The binder covers a largely hydrophobic surface made of an exposed β-strand and the helices on either side of it. This surface belongs to a peptidase S9 prolyl oligopeptidase catalytic domain-containing protein from Lactobacillus delbrueckii.

Target sequence: MLNYPIVYGNGGISDYQFLKEYFWEYKRQNPNTEMVLLGESYGGYLASLFAAEYIFRKIIAISAFTSIAYQELFSSERSWLKDYLSENALDFYTLCRDNKVNTRTIFINGSRDSRVPYQQFLVLPFMKKFKVNILPGFTHRESRTRLEYVVSLIKQEL

Starting 64-residue minibinder: MLSGYPDLLPGNKKNKKKIKVYIFSSKDAKEEIKYGKKLLKKLKIKNYFIFAIFDKGNIYLYAK

In silico complex, binder last:
């Protein structure tokens, strides 16, 4: 088991950099392997940052936030994120704004998710390489029915 | 750069076009690893890494 000590106030920077170095080294050792990144919740946010890299063929982000500013205003988890994230952390919104989405990126989020409100996807600058799937009636919480929809959507992309 | 990371090598010599999938979690690594394994099993993905992030400041790597 690989341990990385995460420091509060460095989220989106130090954890991202650690994962980037790990994934880049893996890709360097395995140049013929197609890599797909799948992330959920905060891990979905981190996964979406990799859209600016040339490591992965495709990124699938489940219940991921894309706008730190939106999360700080409207998320039911905004207090936790404010303490954890670096003030210099990037987000997928910024990647879109700066034309840095280089990887096909698929978002799957629930319409009733109060931890990651779906409305932040409505204001993303349009980029051809991302797609958003909003699941009507679903929250942040896992259920068998939600899992089946998520599996179906992922299969369409693989 | 050549790596001295033995944990990075499982499955790497098997696949020229196989997909590696990684799942991240932030609060309960054991439960998120269970969820990730269930999801990957339903997708029939056999070569994967799972990274789980939890609030104690650790990233856990599970590779199959």
């Amino acid at each position: 088991m690989l341990n990385y000590p995460i420091v509060y106030g460095n989220g989106g920077i130090s954890d991202y950099q650690f994962l980037k170095e790990y994934f880049w080294e893996y890709k360097r050792q395995n140049p013929n392997t197609e890599m797909v990144l799948l992330g959920e919740s905060y891990g979905g946010y981190l996964a979406s940052l990799f859209a600016a890299e040339y490591i992965f063929r495709k990124i699938i982000a489940i219940s991921a936030f894309t706008s730190i500013a939106y999360q700080e205003l409207f998320s039911s988890e905004r207090s936790w994120l404010k303490d954890y994230l670096s003030e210099n952390a990037l987000d997928f919104y910024t990647l879109c704004r700066d034309n840095k989405v280089n990887t096909r990126t698929i978002f799957i989020n629930g319409s009733r998710d109060s931890r990651v409100p779906y409305q932040q996807f409505l204001v993303l600058p349009f980029m051809k390489k991302f797609k958003v799937n909003i699941l009507p009636g679903f929250t942040h919480r896992e259920s068998r029915t939600r899992l089946e929809y998520v599996v179906s959507l992922i299969k369409q992309e693989l | 750069m050549l790596s001295g990371y033995p944990d990075l090598l499982p499955g790497n010599k098997k696949n020229k076009k196989k997909i590696k999938v990684y799942i991240f979690s932030s609060k309960d690594a054991k439960e998120e690893i269970k969820y990730g394994k269930k999801l990957l099993k339903k997708l029939k993905i056999k070569n994967y890494f799972i990274f789980a992030i939890f609030d104690k400041g650790n990233i856990y790597l599970y590779a199959k």

All structures here are modeled, and each verdict on binding is a prediction drawn from those models, not a measurement. Every variant carries one or more swaps in the binder and is compared with the running best, initially the starting design.

The first variant has histidine in place of Ser3, a loop residue with no steady target contact. Predicted binding is about the same. Histidine also finds no lasting partner, and serine stays.

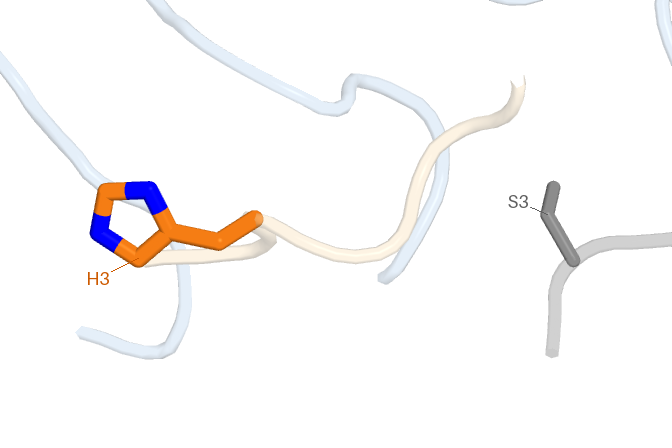
Histidine (orange) in place of Ser3 (gray), with the old binder laid onto the new pose and no target residue (otherwise blue) near enough to draw. In every panel, a dashed line is a polar contact in that particular model; the text goes by what most predictions agree on, which may be fewer bonds.

In the binder's helix, Leu43 rests against the target's Val151, Ile154 and Lys155. Tryptophan in its place is disfavored by the calculation. The variant has no reliable pose, so crowding by the larger ring is only a guess. Leucine stays.

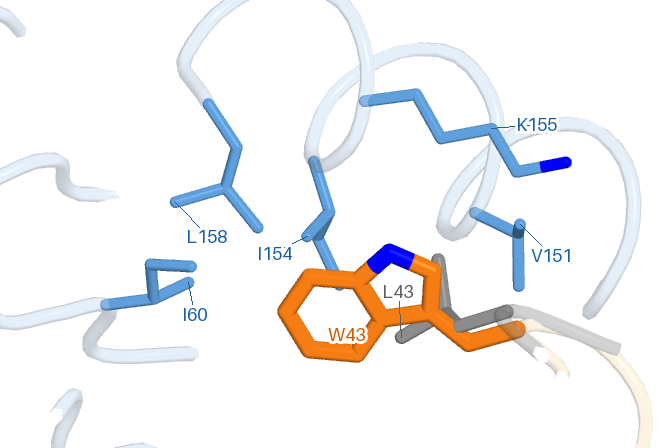
Tryptophan in place of Leu43, near target Val151, Ile154, Lys155 and Leu158.

Valine in place of Lys20 alters the binder's first strand, where lysine touches target Tyr26 and Thr33 and makes backbone hydrogen bonds with Glu34 and Val36. The swap is predicted to boost binding and gives a new running best. Valine lies against target Leu38, while binder Lys17 now pairs with Glu34. The strand appears to slide by one residue, turning different side chains toward the target, and valine's preference for β-strands may support this register.

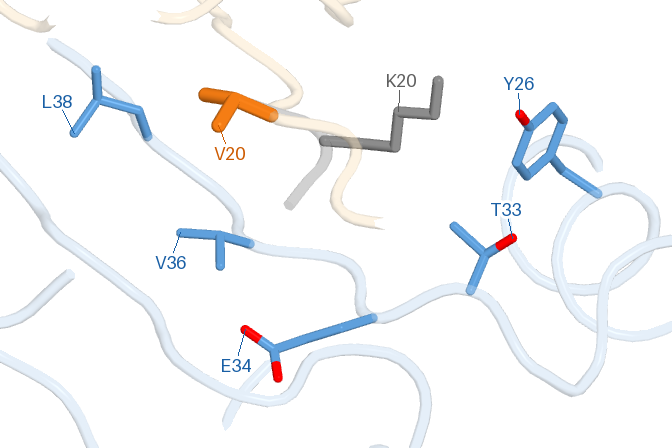
Valine in place of Lys20, with target Tyr26, Thr33, Glu34, Val36 and Leu38.

Leucine in place of Ile23 comes together with aspartate in place of Phe54. Ile23 contacts target Phe23, Leu37 and Gly43, while Phe54, on the second strand, grazes target Ile6 and Tyr84. The calculation favors the pair, and both are carried forward. Leu23 keeps the backbone bonds to target Leu38 and Glu40 and nestles among Leu19, Leu37, Gly43, Leu46 and Ala47. The backbone of Asp54 bonds to target Tyr84. Leucine may fill the pocket better, and aspartate may suit a position with little burial, but their effects cannot be separated.

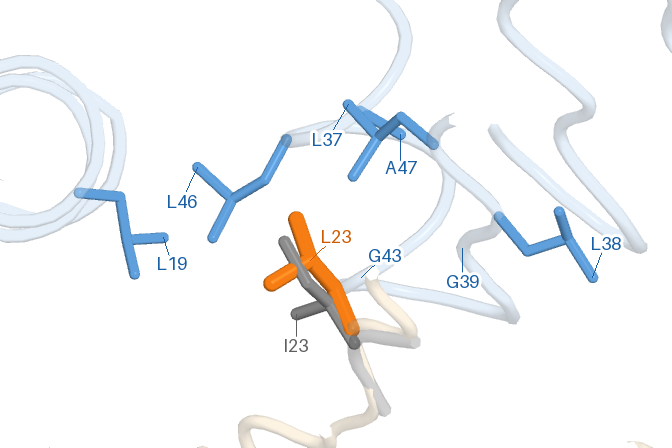
Leucine in place of Ile23, among target Leu19, Leu37, Gly43, Leu46 and Ala47.

Proline in place of Leu23 changes that same pocket residue. It is predicted to diminish binding and is dropped. Proline only brushes target Glu40, probably because its ring cannot reach into the pocket and it has no amide hydrogen for strand pairing.

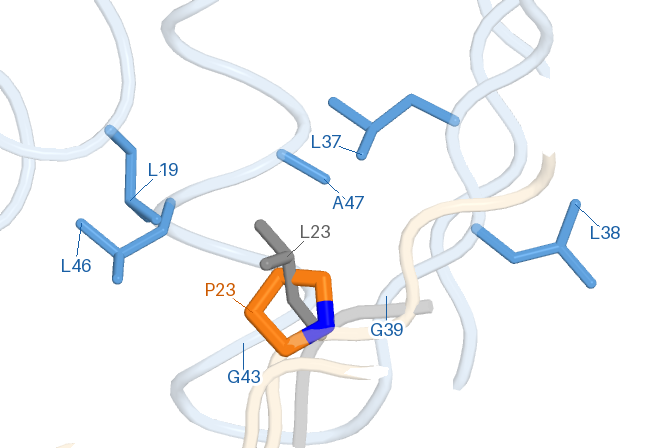
Proline in place of Leu23, with target Leu19, Leu37, Leu38 and Leu46.

Glycine in place of Phe24 removes a first-strand ring that, in the running best, leans on target Glu40. The calculation strongly favors this variant, which becomes the running best. Glycine hardly meets Glu40, but the backbones of binder Lys13, Asn15 and Lys16 gain hydrogen bonds to target Tyr26, Asn30 and Thr33. A bulky nonpolar ring beside a carboxylate is plausibly a poor fit, and removing it may let the binder settle.

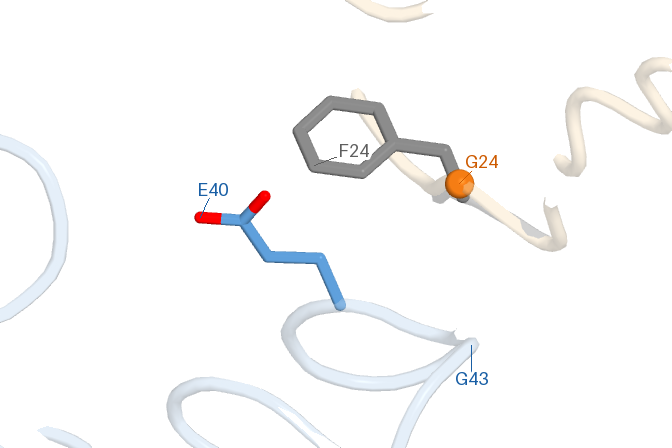
Glycine in place of Phe24, beside target Glu40 and Gly43.

The next variant has alanine in place of Leu8 and isoleucine in place of Ser25. Leu8 reaches from a loop to target Tyr22 and Glu25, and Ser25, on the first strand, bonds to the backbone of target Tyr42. The pair is disfavored by the calculation and set aside. Ile25 meets target Tyr42 and Trp80 but lacks serine's hydrogen bond, Ala8 has no steady partner, and binder Ile53 leaves Tyr42. Either swap could be responsible.

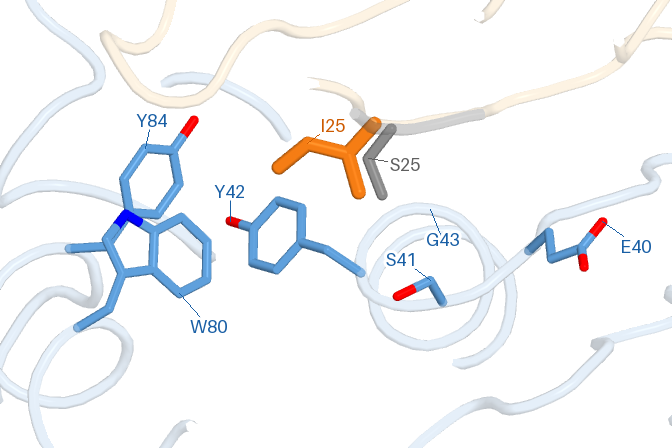
Isoleucine in place of Ser25, near target Glu40, Tyr42, Trp80 and Tyr84.

With proline in place of Leu2, a loop residue that skims target Glu25, predicted binding holds level. Proline makes the same glancing contact, suggesting that little depends on this side chain. The running best stands.

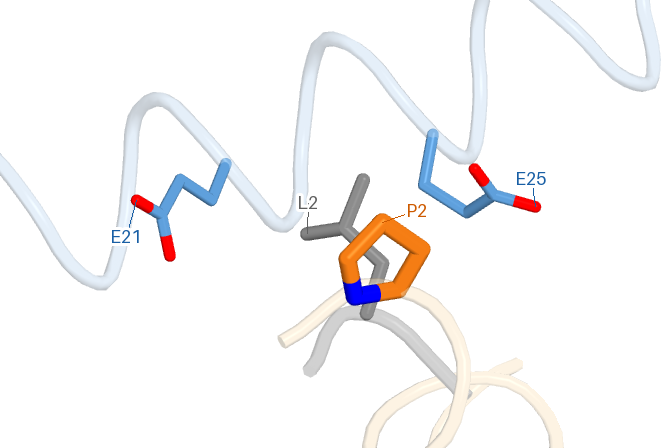
Proline in place of Leu2, near target Glu21 and Glu25.

Serine in place of Val20 and threonine in place of Val21 change neighbors on the first strand. Val20 touches target Leu38, while Val21 contacts target Phe23, Leu37 and Phe56 and pairs with the backbone of Val36 and Leu38. The combination is predicted to diminish binding sharply and is not kept. The binder adopts a different pose, in which neither new residue holds a target contact. Adjacent hydroxyl groups may leave the strand too polar for this surface.

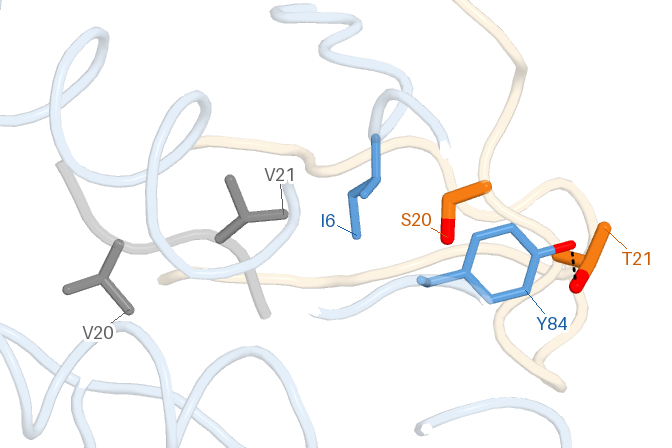
Serine in place of Val20 and threonine in place of Val21, with the old binder laid onto the new pose and target Ile6 and Tyr84 drawn.

Threonine in place of Asp55, a loop residue lying against target Trp80, is neither favored nor disfavored by the calculation. Threonine retains that contact and adds a backbone hydrogen bond to Trp80. Other bonds form too, while binder Tyr22 loses its bond to target Arg141, so the changes may offset each other. Aspartate stays.

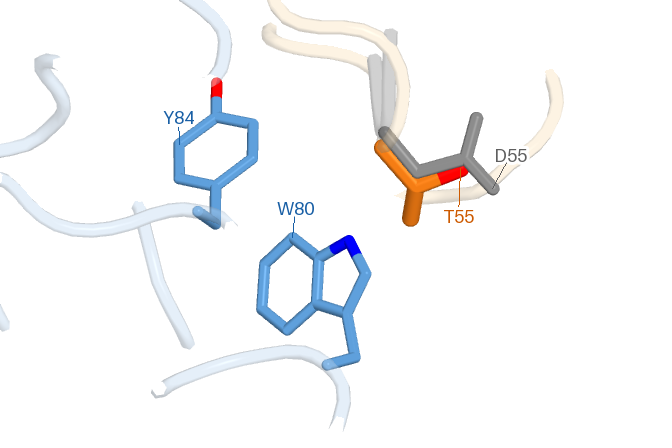
Threonine in place of Asp55, beside target Trp80 and Tyr84.

Another variant puts asparagine in place of Tyr5, a loop residue touching target Phe18, and leucine in place of Val21, which sits among target Phe23, Leu37 and Phe56. Predicted binding is essentially unchanged, and neither swap is kept. Asn5 lets go of the target, while Leu21 retains Phe23, Phe56 and the strand pairing, which may be what matters most.

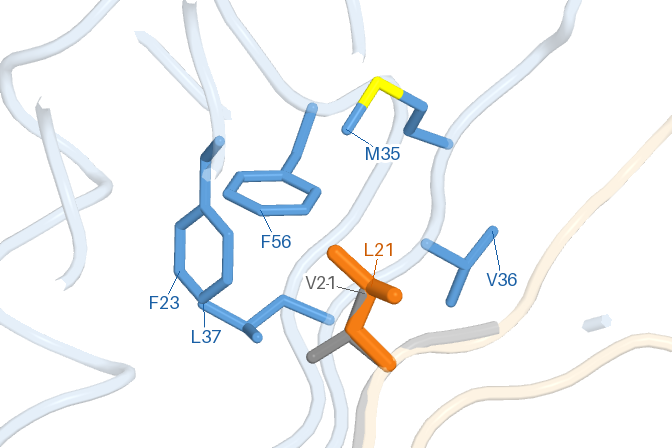
Leucine in place of Val21, with target Phe23, Leu37 and Phe56.

Threonine in place of Val21 now appears alone, in the same hydrophobic cluster. The calculation finds little difference, and valine stays. Threonine, similar in shape, preserves the backbone bonds and the contacts with target Phe23 and Leu37. The earlier large loss therefore seems to require Ser20, by itself or combined with Thr21.

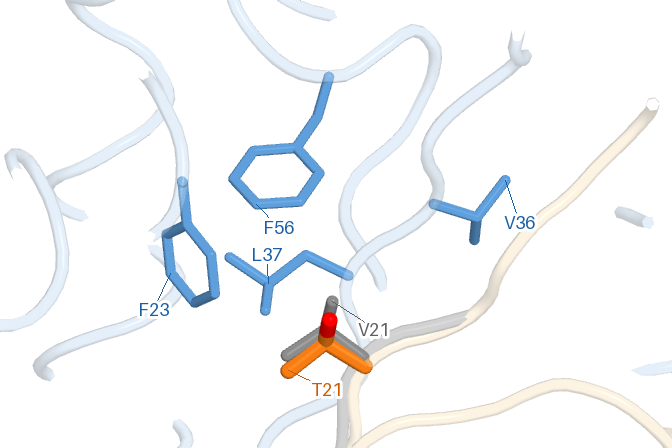
Threonine in place of Val21, with target Phe23, Val36, Leu37 and Phe56.

Proline in place of Lys17 is paired with tyrosine in place of Glu32. Lys17, in a loop, shares a backbone bond with target Glu34, and Glu32, in the helix, forms a salt bridge with target Arg141. The calculation strongly disfavors this variant, and it is dropped. Pro17 keeps the backbone bond and touches target Thr33, but the bonds from binder Lys13, Asn15 and Lys16 vanish. Tyr32 trades the salt bridge for contact and a hydrogen bond with target Glu40. A stiffened loop, the lost charge pair or both may be to blame.

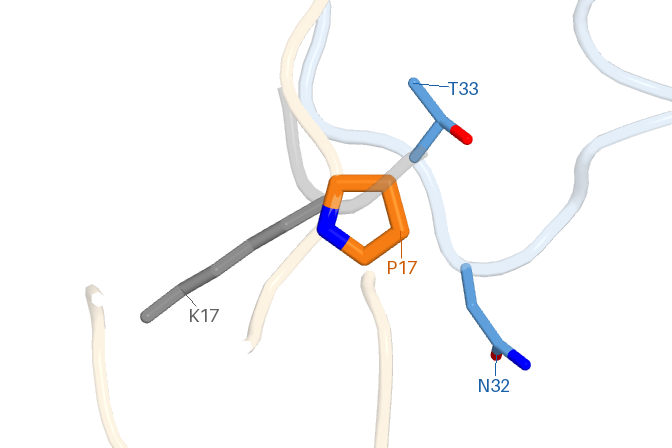
Proline in place of Lys17, beside target Asn32 and Thr33.

Valine in place of Ile19 shortens a first-strand side chain lying against target Tyr26, Thr33 and Met35. The prediction scarcely moves. Valine keeps these contacts and the pairing with target Glu34 and Val36, so the extra carbon seems dispensable. The running best retains isoleucine.

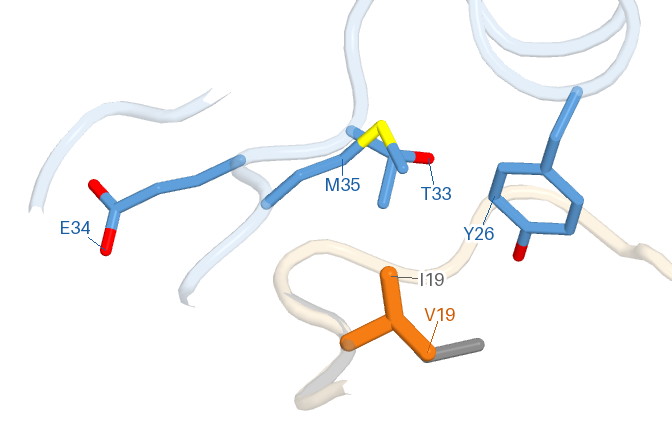
Valine in place of Ile19, with target Tyr26, Thr33, Glu34 and Met35.

Phenylalanine in place of Tyr5 accompanies lysine in place of Tyr35. Tyr5 touches target Phe18, while Tyr35, in the helix, lies against target Glu40 and Arg141 and bonds to the glutamate. Predicted binding is comparable, and the running best stands. Phe5 has no steady contact, Lys35 just reaches target Glu142, and the bonds from binder Lys13, Asn15 and Lys16 disappear, although binder Leu39 gains target Ile154. The contacts do not explain why these losses cost so little.

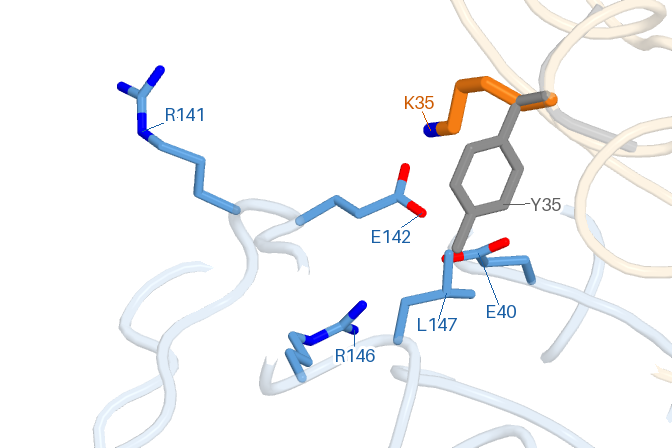
Lysine in place of Tyr35, near target Glu40, Arg141 and Glu142.

Alanine in place of Leu8 returns, with methionine in place of Asp54. Leu8 contacts target Tyr22 and Glu25, and the backbone of Asp54 bonds to target Tyr84. The pair is predicted to diminish binding and is left behind. Met54 spreads over target Tyr42, Trp80 and Tyr84, but binder Asp55 loses Trp80 and Ala8 again has no steady partner. Both Ala8 variants fare worse, which casts suspicion on that swap without isolating it.

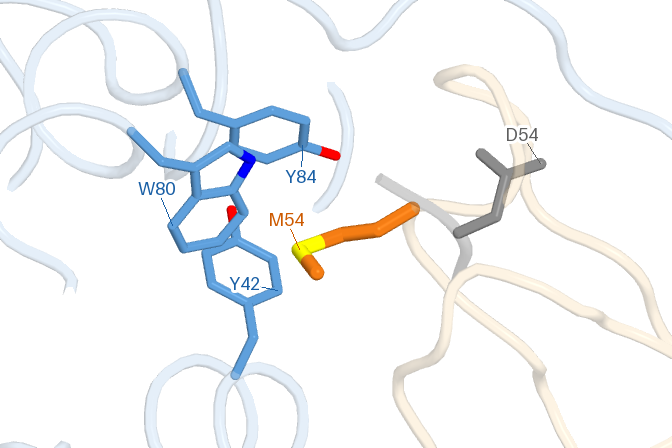
Methionine in place of Asp54, with target Tyr42, Trp80 and Tyr84.

The best design overall has valine in place of Lys20, leucine in place of Ile23, glycine in place of Phe24 and aspartate in place of Phe54. The calculation strongly favors it over the start and models its interface with confidence.

Final sequence: MLSGYPDLLPGNKKNKKKIVVYLGSSKDAKEEIKYGKKLLKKLKIKNYFIFAIDDKGNIYLYAK

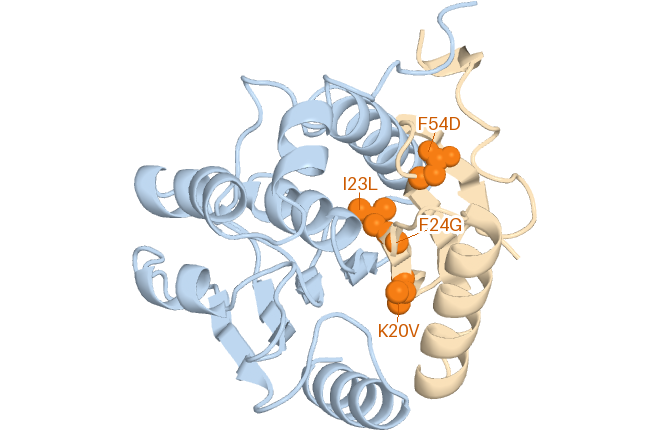
The whole final complex, with the target pale blue, the binder pale orange and side chains that differ from the start as orange spheres.

For this target, the predictions favor a binder strand paired with the target's backbone from Glu34 to Glu40. Aliphatic side chains anchor it: isoleucine or valine at binder position 19, valine at 20, valine at 21, where leucine and threonine are also tolerated, and leucine at 23. At 24, glycine is much preferred to phenylalanine. Around this strand, binder Leu43 meets the target's C-terminal helix, Phe49, Phe51 and Ile53 cover target aromatic rings, and Glu32 pairs with target Arg141. Binder Leu8, Lys17, Ser25, Glu32 and Asp54 seem worth keeping, though the evidence comes only from paired swaps. The predictions argue against proline at 23, tryptophan at 43, and polar side chains at 20 and 21 together.